The target was the HicA-like toxin of a bacterial HicAB toxin-antitoxin system.

Target sequence: MGKIEKTLDSVLRGTSDANISFKDLCKLLKTLGFTERVRGDHFIYTKPQIEEILNIQPIGALAKAYQVKQVRTVILKYKLGNFHGS

Starting nanobody, numbered sequentially along the chain: QWQLVESGGGLVQAGGSLRLSCTASGFTLSDYSNGWYRQTAGNEREWVAFIFRDGFTIYADSVKGRFTISRDNAKNTVYLQMNSLKPEDTAVYYCATRRDSEESGGGLYKYWGQGTPVTVSS

Backbone model:
């Protein structure tokens, strides 16, 4: 299981939202096809045909738990968790 | 009660311009992030342009350089200036407001307008 798949699994399980690496979350979103735009400490992610705009920020090396919940909601809503890069 | 009302749509020839307006009632637009979305028949809505509370703007690649989002706080209104219109821009345009703060408990929160149709003929 690669690092991206581990990050996806952790986000989907929802049991460690306060302990998700910010860098890994950003890499996951880019791997899922989101385009990144950065303004200060705000990392903004958009993807064609996805109506939500994700705006995430680091807290130290980690993502904020509520923003991990937002990412999970979008992944589930659009069924993005089925990727074949392993 | 919170409402968003779009106006300014219509029929326009390719290369032309339109300005869409979205006026809020029941809340102050500048307390939130606001955006424009569009939808063609049989498809999901897609975001077009978005303005954050602090005034930062983002645009979909398909409209970048042609469309401009702005906000007039005195009129409680957000605008979409659409220049160099193409037939591909034909859609129903929706105004939306969302909440990104921890006040919302980590969820995304949106209100939608009723939509204003735009037709761009060649």
């Amino acid at each position: 299981m690669g690092k991206i798949e581990k990050t996806l699994d952790s986000v989907l399980r929802g049991t460690s939202d306060a302990n998700i690496s910010f860098k890994d979350l950003c890499k996951l979103l880019k791997t899922l096809g989101f385009t990144e735009r950065v303004r200060g400490d705000h990392f903004i992610y958009t993807k064609p045909q996805i109506e939500e705009i994700l705006n995430i920020q680091p807290i130290g090396a980690l993502a904020k738990a509520y923003q991990v919940k937002q990412v999970r909601t979008v992944i589930l809503k659009y069924k993005l968790g089925n990727f074949h890069g392993s | 009660q919170w409402q968003l009302v779009e106006s300014g749509g219509g029929l326009v020839q390719a290369g032309g311009s339109l300005r869409l307006s979205c006026t809020a009632s029941g809340f102050t637009l500048s307390d939130y992030s606001n955006g424009w979305y569009r939808q063609t028949a049989g498809n999901e809505r897609e975001w077009v342009a978005f303005i954050f509370r602090d005034g930062f703007t983002i645009y979909a690649d398909s409209v970048k350089g042609r469309f401009t989002i702005s906000r007039d706080n005195a009129k409680n209104t957000v605008y979409l200036q659409m220049n160099s219109l193409k037939p591909e821009d034909t859609a129903v345009y929706y105004c939306a407001t969302r909440r990104d703060s921890e006040e919302s408990g980590g969820g995304l929160y949106k209100y939608w307008g009723q939509g204003t149709p735009v037709t761009v003929s060649s």

All structures and binding outcomes here were computed predictions, not measurements.

After I58V, in CDR2, the predicted affinity for the target was lower than that of the starting design, which remained the template. Valine shortened the side chain by one carbon, but neither nanobody could be placed reliably on the target, so no particular contact could be blamed.

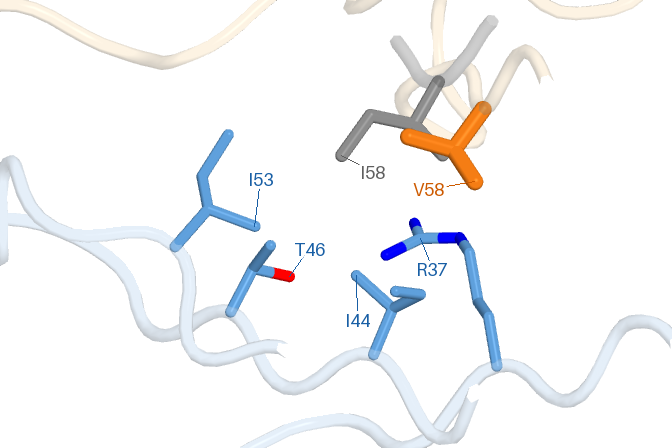
I58V, with the old side chain in gray, the new one in orange, and target Arg37, Ile44, Thr46 and Ile53 in blue. Each close-up shows one of several predicted models, with close polar atoms joined by dashes; the description keeps to bonds found in a majority of the models.

The modelled affinity of the D100I variant came out behind the template's. A CDR3 carboxylate had become a branched hydrocarbon, and the binding mode stayed unresolved.

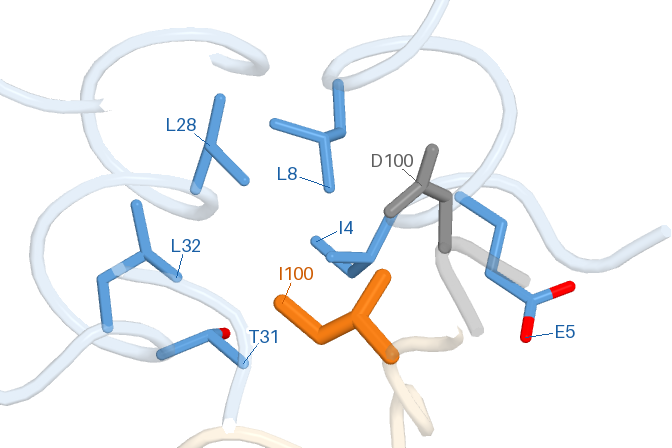
D100I near target Ile4, Leu8 and Leu28, with the template superposed on the variant's pose.

With E102W, the nanobody was expected to bind worse. An indole offered much more nonpolar surface than glutamate, but the model gave this CDR3 residue no dependable place to bury it.

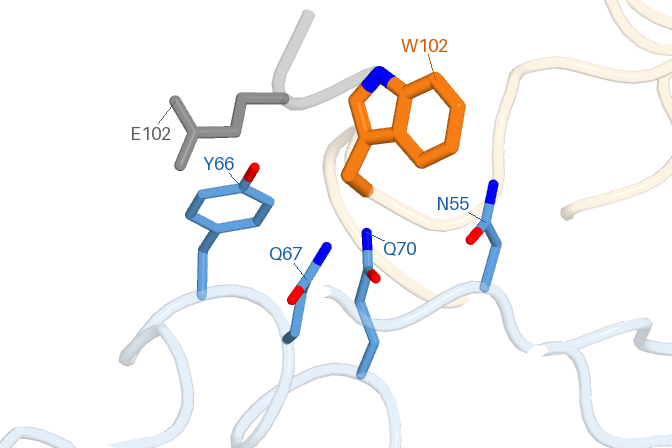
E102W and target Asn55, Tyr66, Gln67 and Gln70, with the template overlaid on the new pose.

For this binder, E102Y/G106I hindered predicted binding. Both mutations added bulk to CDR3, and without a credible complex their effects could not be separated.

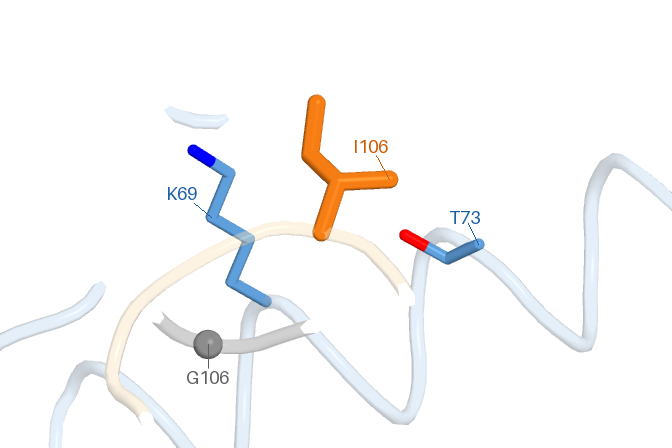
G106I beside target Lys69 and Thr73, with the template fitted onto the variant.

After D100T, the computed affinity was lower. Small, polar threonine, like isoleucine before it, removed the charge without settling the nanobody on a site.

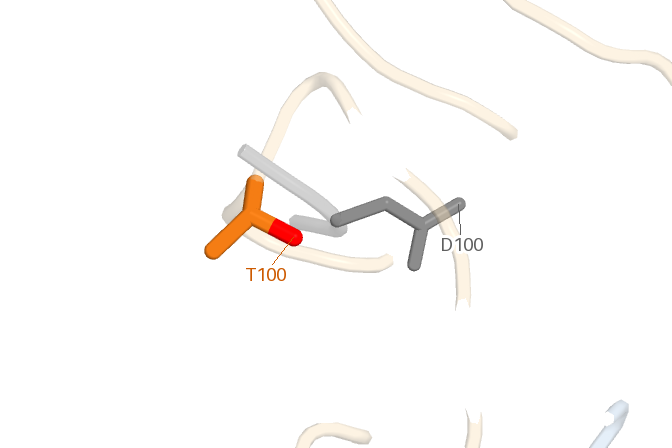
D100T, with the template overlaid on the new pose and no target residue near enough to draw.

Set against the template, F52N/Y109I fell behind in predicted affinity. It took one aromatic ring from CDR2 and another from CDR3, and the placement was again too uncertain to explain the result.

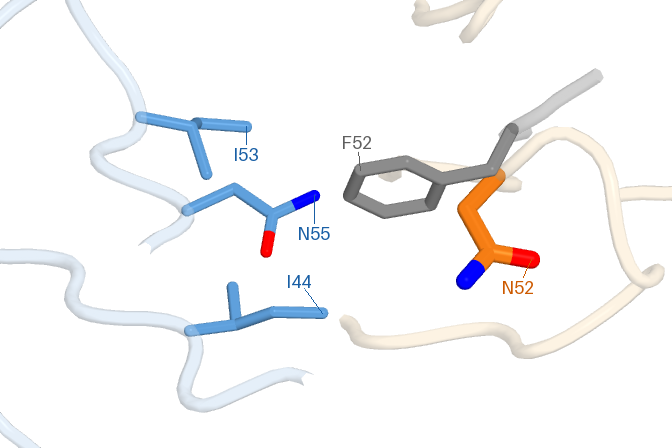
F52N with target Ile44, Ile53 and Asn55.

Given E102G, the nanobody was predicted to bind less well. Removing this side chain had thus failed to help, as had enlarging it, and there were no trustworthy contacts to say why.

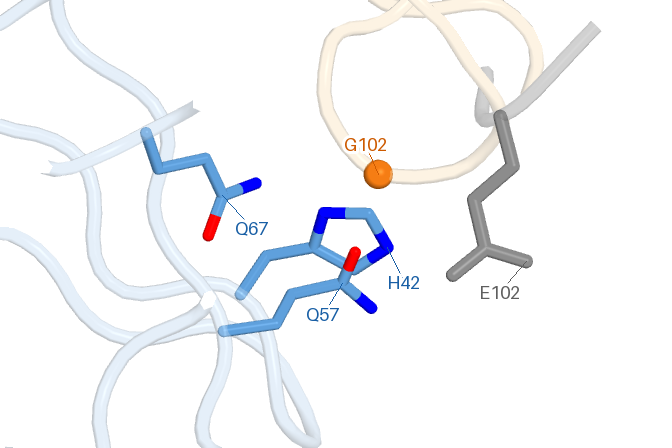
E102G near target His42, Gln57 and Gln67, with the template superposed on the variant.

R98Q/G107Y greatly helped predicted binding, and this variant became the template. The nanobody now had a well-defined pose, in which its Gln98 hydrogen-bonded to the backbone of target Ile53 and its Tyr107 lay against target Thr73. A neutral amide may have suited that stretch of main chain better than a long, charged arginine, while the ring supplied surface that glycine lacked. The two CDR3 mutations arrived together, however, so neither could claim the gain alone.

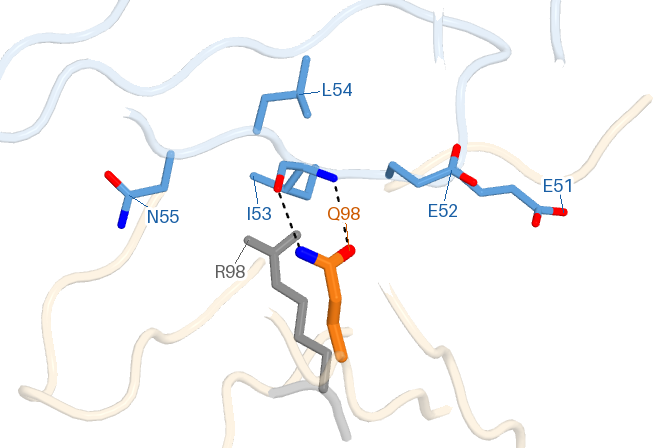
R98Q alongside the target segment from Glu51 to Asn55.

After F52Y, the modelled affinity was lower than the new template's. In CDR2, Phe52 had rested on target Ile44 and Ile53, whereas tyrosine kept only Ile44, and binder Tyr107 also left target Thr73. The added hydroxyl may have made the ring harder to seat between the two isoleucines.

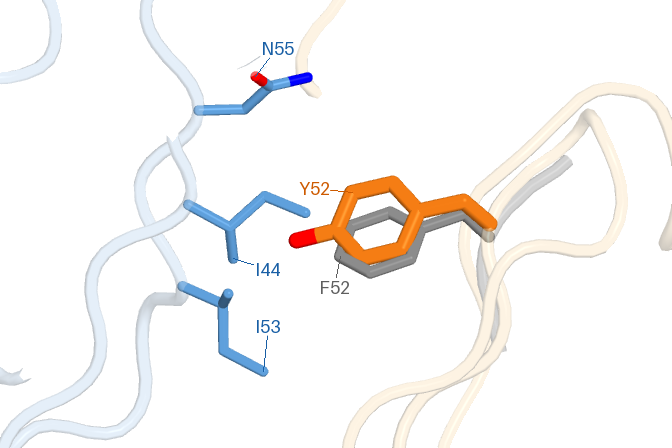
F52Y beside target Ile44, Ile53 and Asn55.

The predicted affinity of G106V/L108T came out far behind. Binder Gly106 had shared a main-chain hydrogen bond with target Gln70, and binder Leu108 had leaned on target Glu52 and Gln70. Val106 took over that packing without the bond, leaving Thr108 no stable partner. The pose shifted: binder Ile58 reached target Ile53, but binder Phe52 and Gln98 lost their hold on it, and the backbone of binder Asp100 let go of target Gln70. The new packing apparently could not pay for those losses.

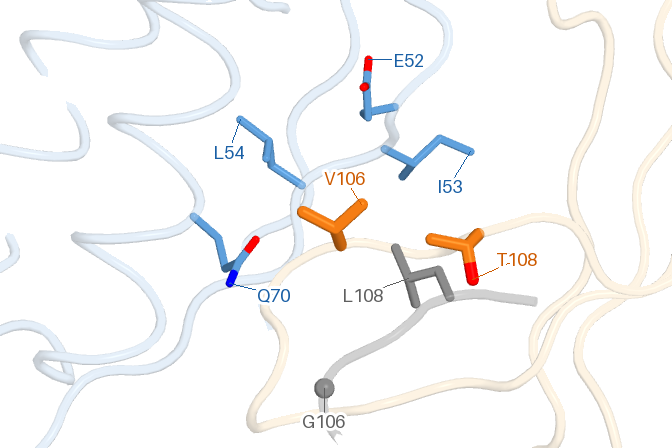
G106V/L108T with target Glu52, Ile53, Leu54 and Gln70, the template overlaid on the new pose.

With R99E/G106I/L108I, the nanobody was expected to bind worse. Its Arg99 had made no persistent contact, and Glu99 only grazed target Gln70. Ile108 preserved the leucine's packing, while Ile106 traded the glycine's hydrogen bond for contact with target Lys69. Binder Asp100 and Tyr107 also came away from target Gln70 and Thr73, respectively. Bulk at 106 was a plausible cause, though this variant did not isolate it.

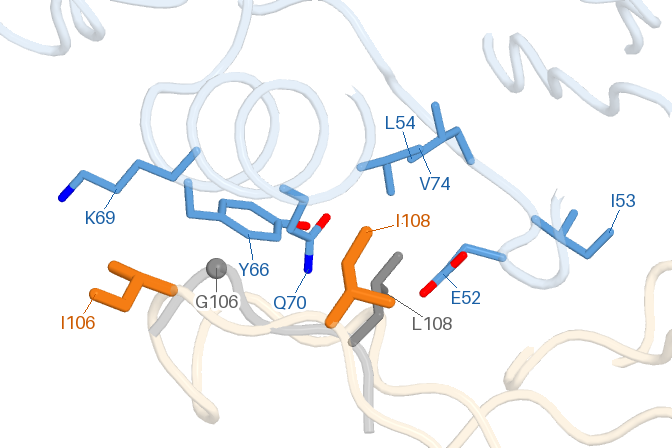
G106I/L108I among target residues including Glu52, Lys69 and Gln70.

For this binder, Q98L/L108S severely hindered predicted binding. No reliable pose survived. Leucine at 98 could not reproduce the glutamine's side-chain hydrogen bond to target Ile53, and serine at 108 had little surface to lay against target Glu52 and Gln70. Either loss, or both, could have unseated CDR3.

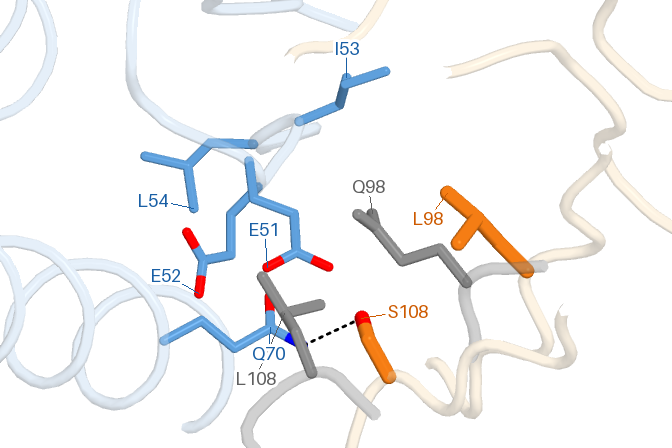
Q98L/L108S with target Glu51, Glu52, Ile53, Leu54 and Gln70.

After D100K/G105A, the computed affinity was much lower. Binder Asp100 and Gly105 had hydrogen-bonded through their backbones to target Gln70 and Lys69, respectively, and the variant could no longer be placed with confidence. Since the main-chain groups were still there, the trouble may have been an altered loop shape or a new positive charge near target Lys69.

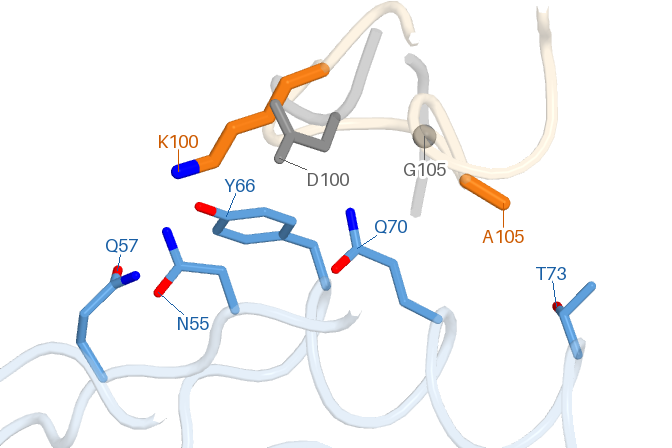
D100K/G105A laid onto the template's pose, near target Tyr66, Gln70 and Thr73.

The G106I variant came out far behind the template in modelled affinity. Ile106 touched target Gln70 but lost the glycine's main-chain bond to it. The disturbance spread along CDR3, separating binder Glu102, Tyr107 and Leu108 from target Tyr66, Thr73 and Gln70, respectively. This single mutation suggested that the loop needed glycine's small size or backbone freedom here, consistent with the earlier variants carrying a β-branched residue at 106.

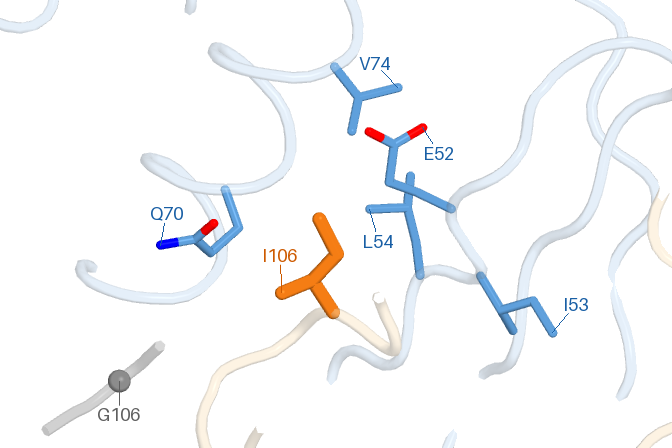
G106I near target Glu52, Gln70 and Val74, with the template superposed on the new pose.

With F52D, the nanobody was predicted to bind better, and the mutation was carried into the template. Where the phenyl ring had covered target Ile44 and Ile53, Asp52 hydrogen-bonded to His42 and Asn55 on the target's strands. The rest of CDR2 adjusted: Phe50 replaced Phe56 against target Ile44, and Asp54 both bonded to and packed against target His42. The backbone bond from binder Tyr59 to target Arg37 was lost, as was the contact of binder Tyr107 with target Thr73. A short carboxylate seemed to suit the polar rim of this patch, with a neighbouring ring covering the nonpolar part. Asparagine had been tried here only alongside Y109I, before any pose was established, so it offered no fair comparison.

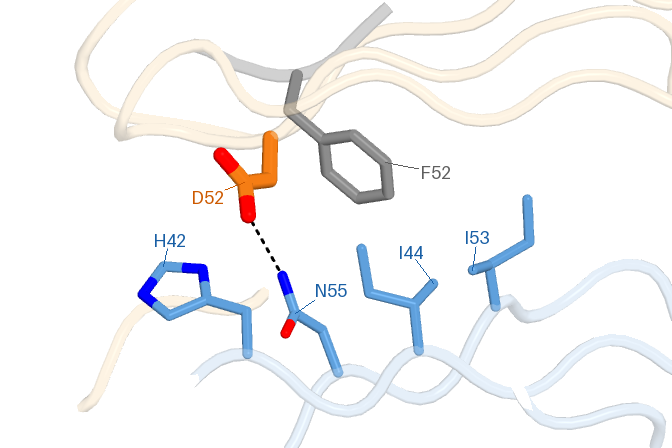
F52D with target His42, Ile44, Ile53 and Asn55.

On this template, Y107G hindered predicted binding. Binder Tyr107 had by now been lying along target Lys69 and hydrogen-bonding to it, whereas glycine offered only a backbone bond to target Gln70. Binder Ile58 also lost its packing against target Arg39. Binder Lys64 moved away from that arginine, but easing the like-charge encounter was apparently too little compensation.

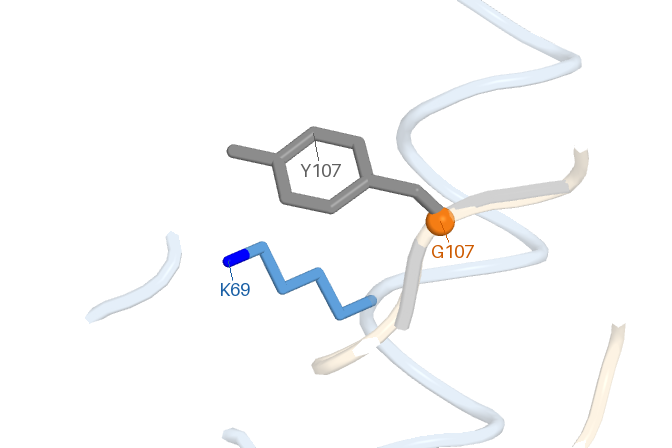
Y107G next to target Lys69.

After G106T/Y107G/Y109I, the predicted affinity was far lower. In the binder, Thr106 lost the bond to target Gln70 and found no lasting substitute, while Gly107 gave up target Lys69 and merely brushed Thr73. Ile109, unlike the tyrosine it replaced, packed against target Glu51 and Glu52. Framework Arg45 gained a salt bridge to target Glu51, and binder Gln98 settled against target Ile53. CDR2 loosened, however, as Phe50 left target Ile44 and both Thr57 and Ile58 left target Arg39. The result fitted an intolerance of β-branching at 106, although the missing Tyr107 could also have contributed.

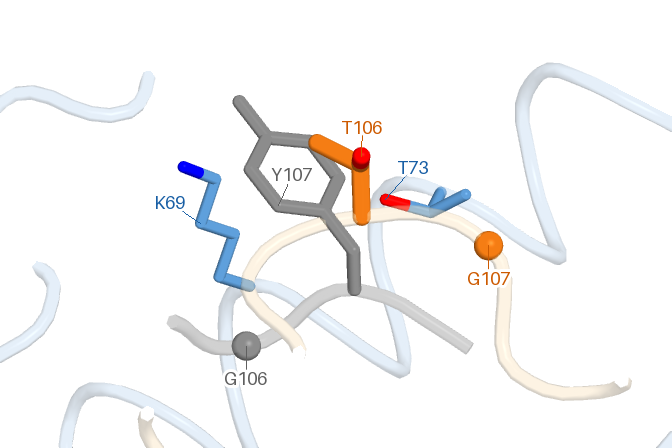
G106T/Y107G near target Lys69 and Thr73, with the template fitted onto the new pose.

The modelled affinity of R99D/Y107G/Y109I came out ahead, making this variant the template. Binder Asp99, like the arginine before it, had no consistent partner, and Gly107 exchanged the tyrosine's grip on target Lys69 for glancing contact with Glu52 and Gln70. Where binder Tyr109 had been unengaged, Ile109 packed against target Glu51 and Glu52, presumably on their aliphatic stems, and its backbone bonded to Glu52. Framework Glu44 met target Gln49, framework Arg45 formed the salt bridge to target Glu51, and binder Arg53 hydrogen-bonded to target Tyr66. Binder Gly106 and Leu108 both let go of target Gln70, so the glycine's hydrogen bond was evidently dispensable. This variant differed from the previous one only in having Asp99 and Gly106. Keeping the glycine probably mattered, but an indirect effect of the charge reversal could not be excluded.

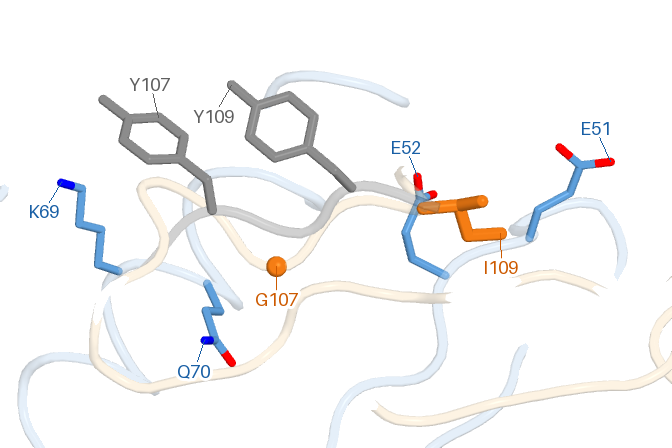
Y107G/Y109I with target Glu51, Glu52, Lys69 and Gln70.

That variant ranked best overall. It differed from the starting design by F52D/R98Q/R99D/Y109I, position 107 having returned to glycine, and it was predicted to bind far better, through a confidently modelled interface.

Final sequence: QWQLVESGGGLVQAGGSLRLSCTASGFTLSDYSNGWYRQTAGNEREWVAFIDRDGFTIYADSVKGRFTISRDNAKNTVYLQMNSLKPEDTAVYYCATQDDSEESGGGLIKYWGQGTPVTVSS

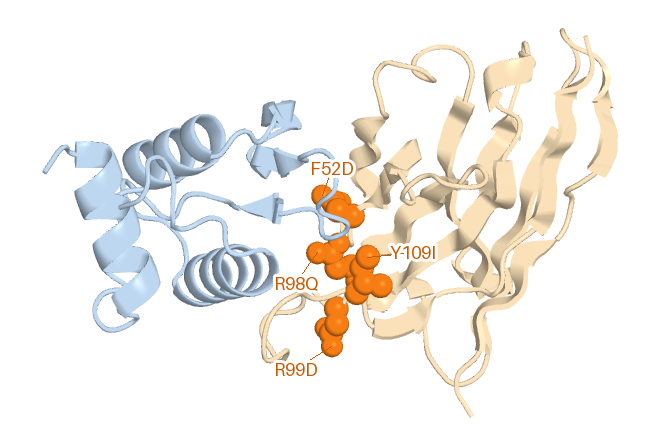
The final complex, with the target in pale blue, the nanobody in pale orange and the side chains that differ from the start as orange spheres.

The predictions favored a binder that covered the nonpolar face of the target's strands and satisfied the polar groups around it. Binder Trp47, Phe50 and Ile58 together supplied aromatic and aliphatic cover for target Ile44 and Ile53, while binder Phe56 and the Thr57 backbone held target Arg39. At binder position 52, a short hydrogen-bond acceptor was preferred to a ring, engaging target His42 and Asn55, with binder Asp54 also bonding to the histidine.

Along target Glu51 to Ile53, the favored arrangement had an amide at binder position 98 to bond with the main chain and aliphatic side chains at 108 and 109. Framework Tyr37, Arg45 and Trp112 surrounded target Glu51 with rings and a complementary charge. On the target's helix, Tyr66 met binder Arg53 and Glu102, and Gln70 met the backbone of binder Asp100 and Ser101.

The predictions disfavored tyrosine at binder position 52, the pairs Q98L/L108S and D100K/G105A, and removal of Tyr107 on its own. Most consistently, they favored keeping glycine at 106, where every variant with valine, isoleucine or threonine fell behind its template.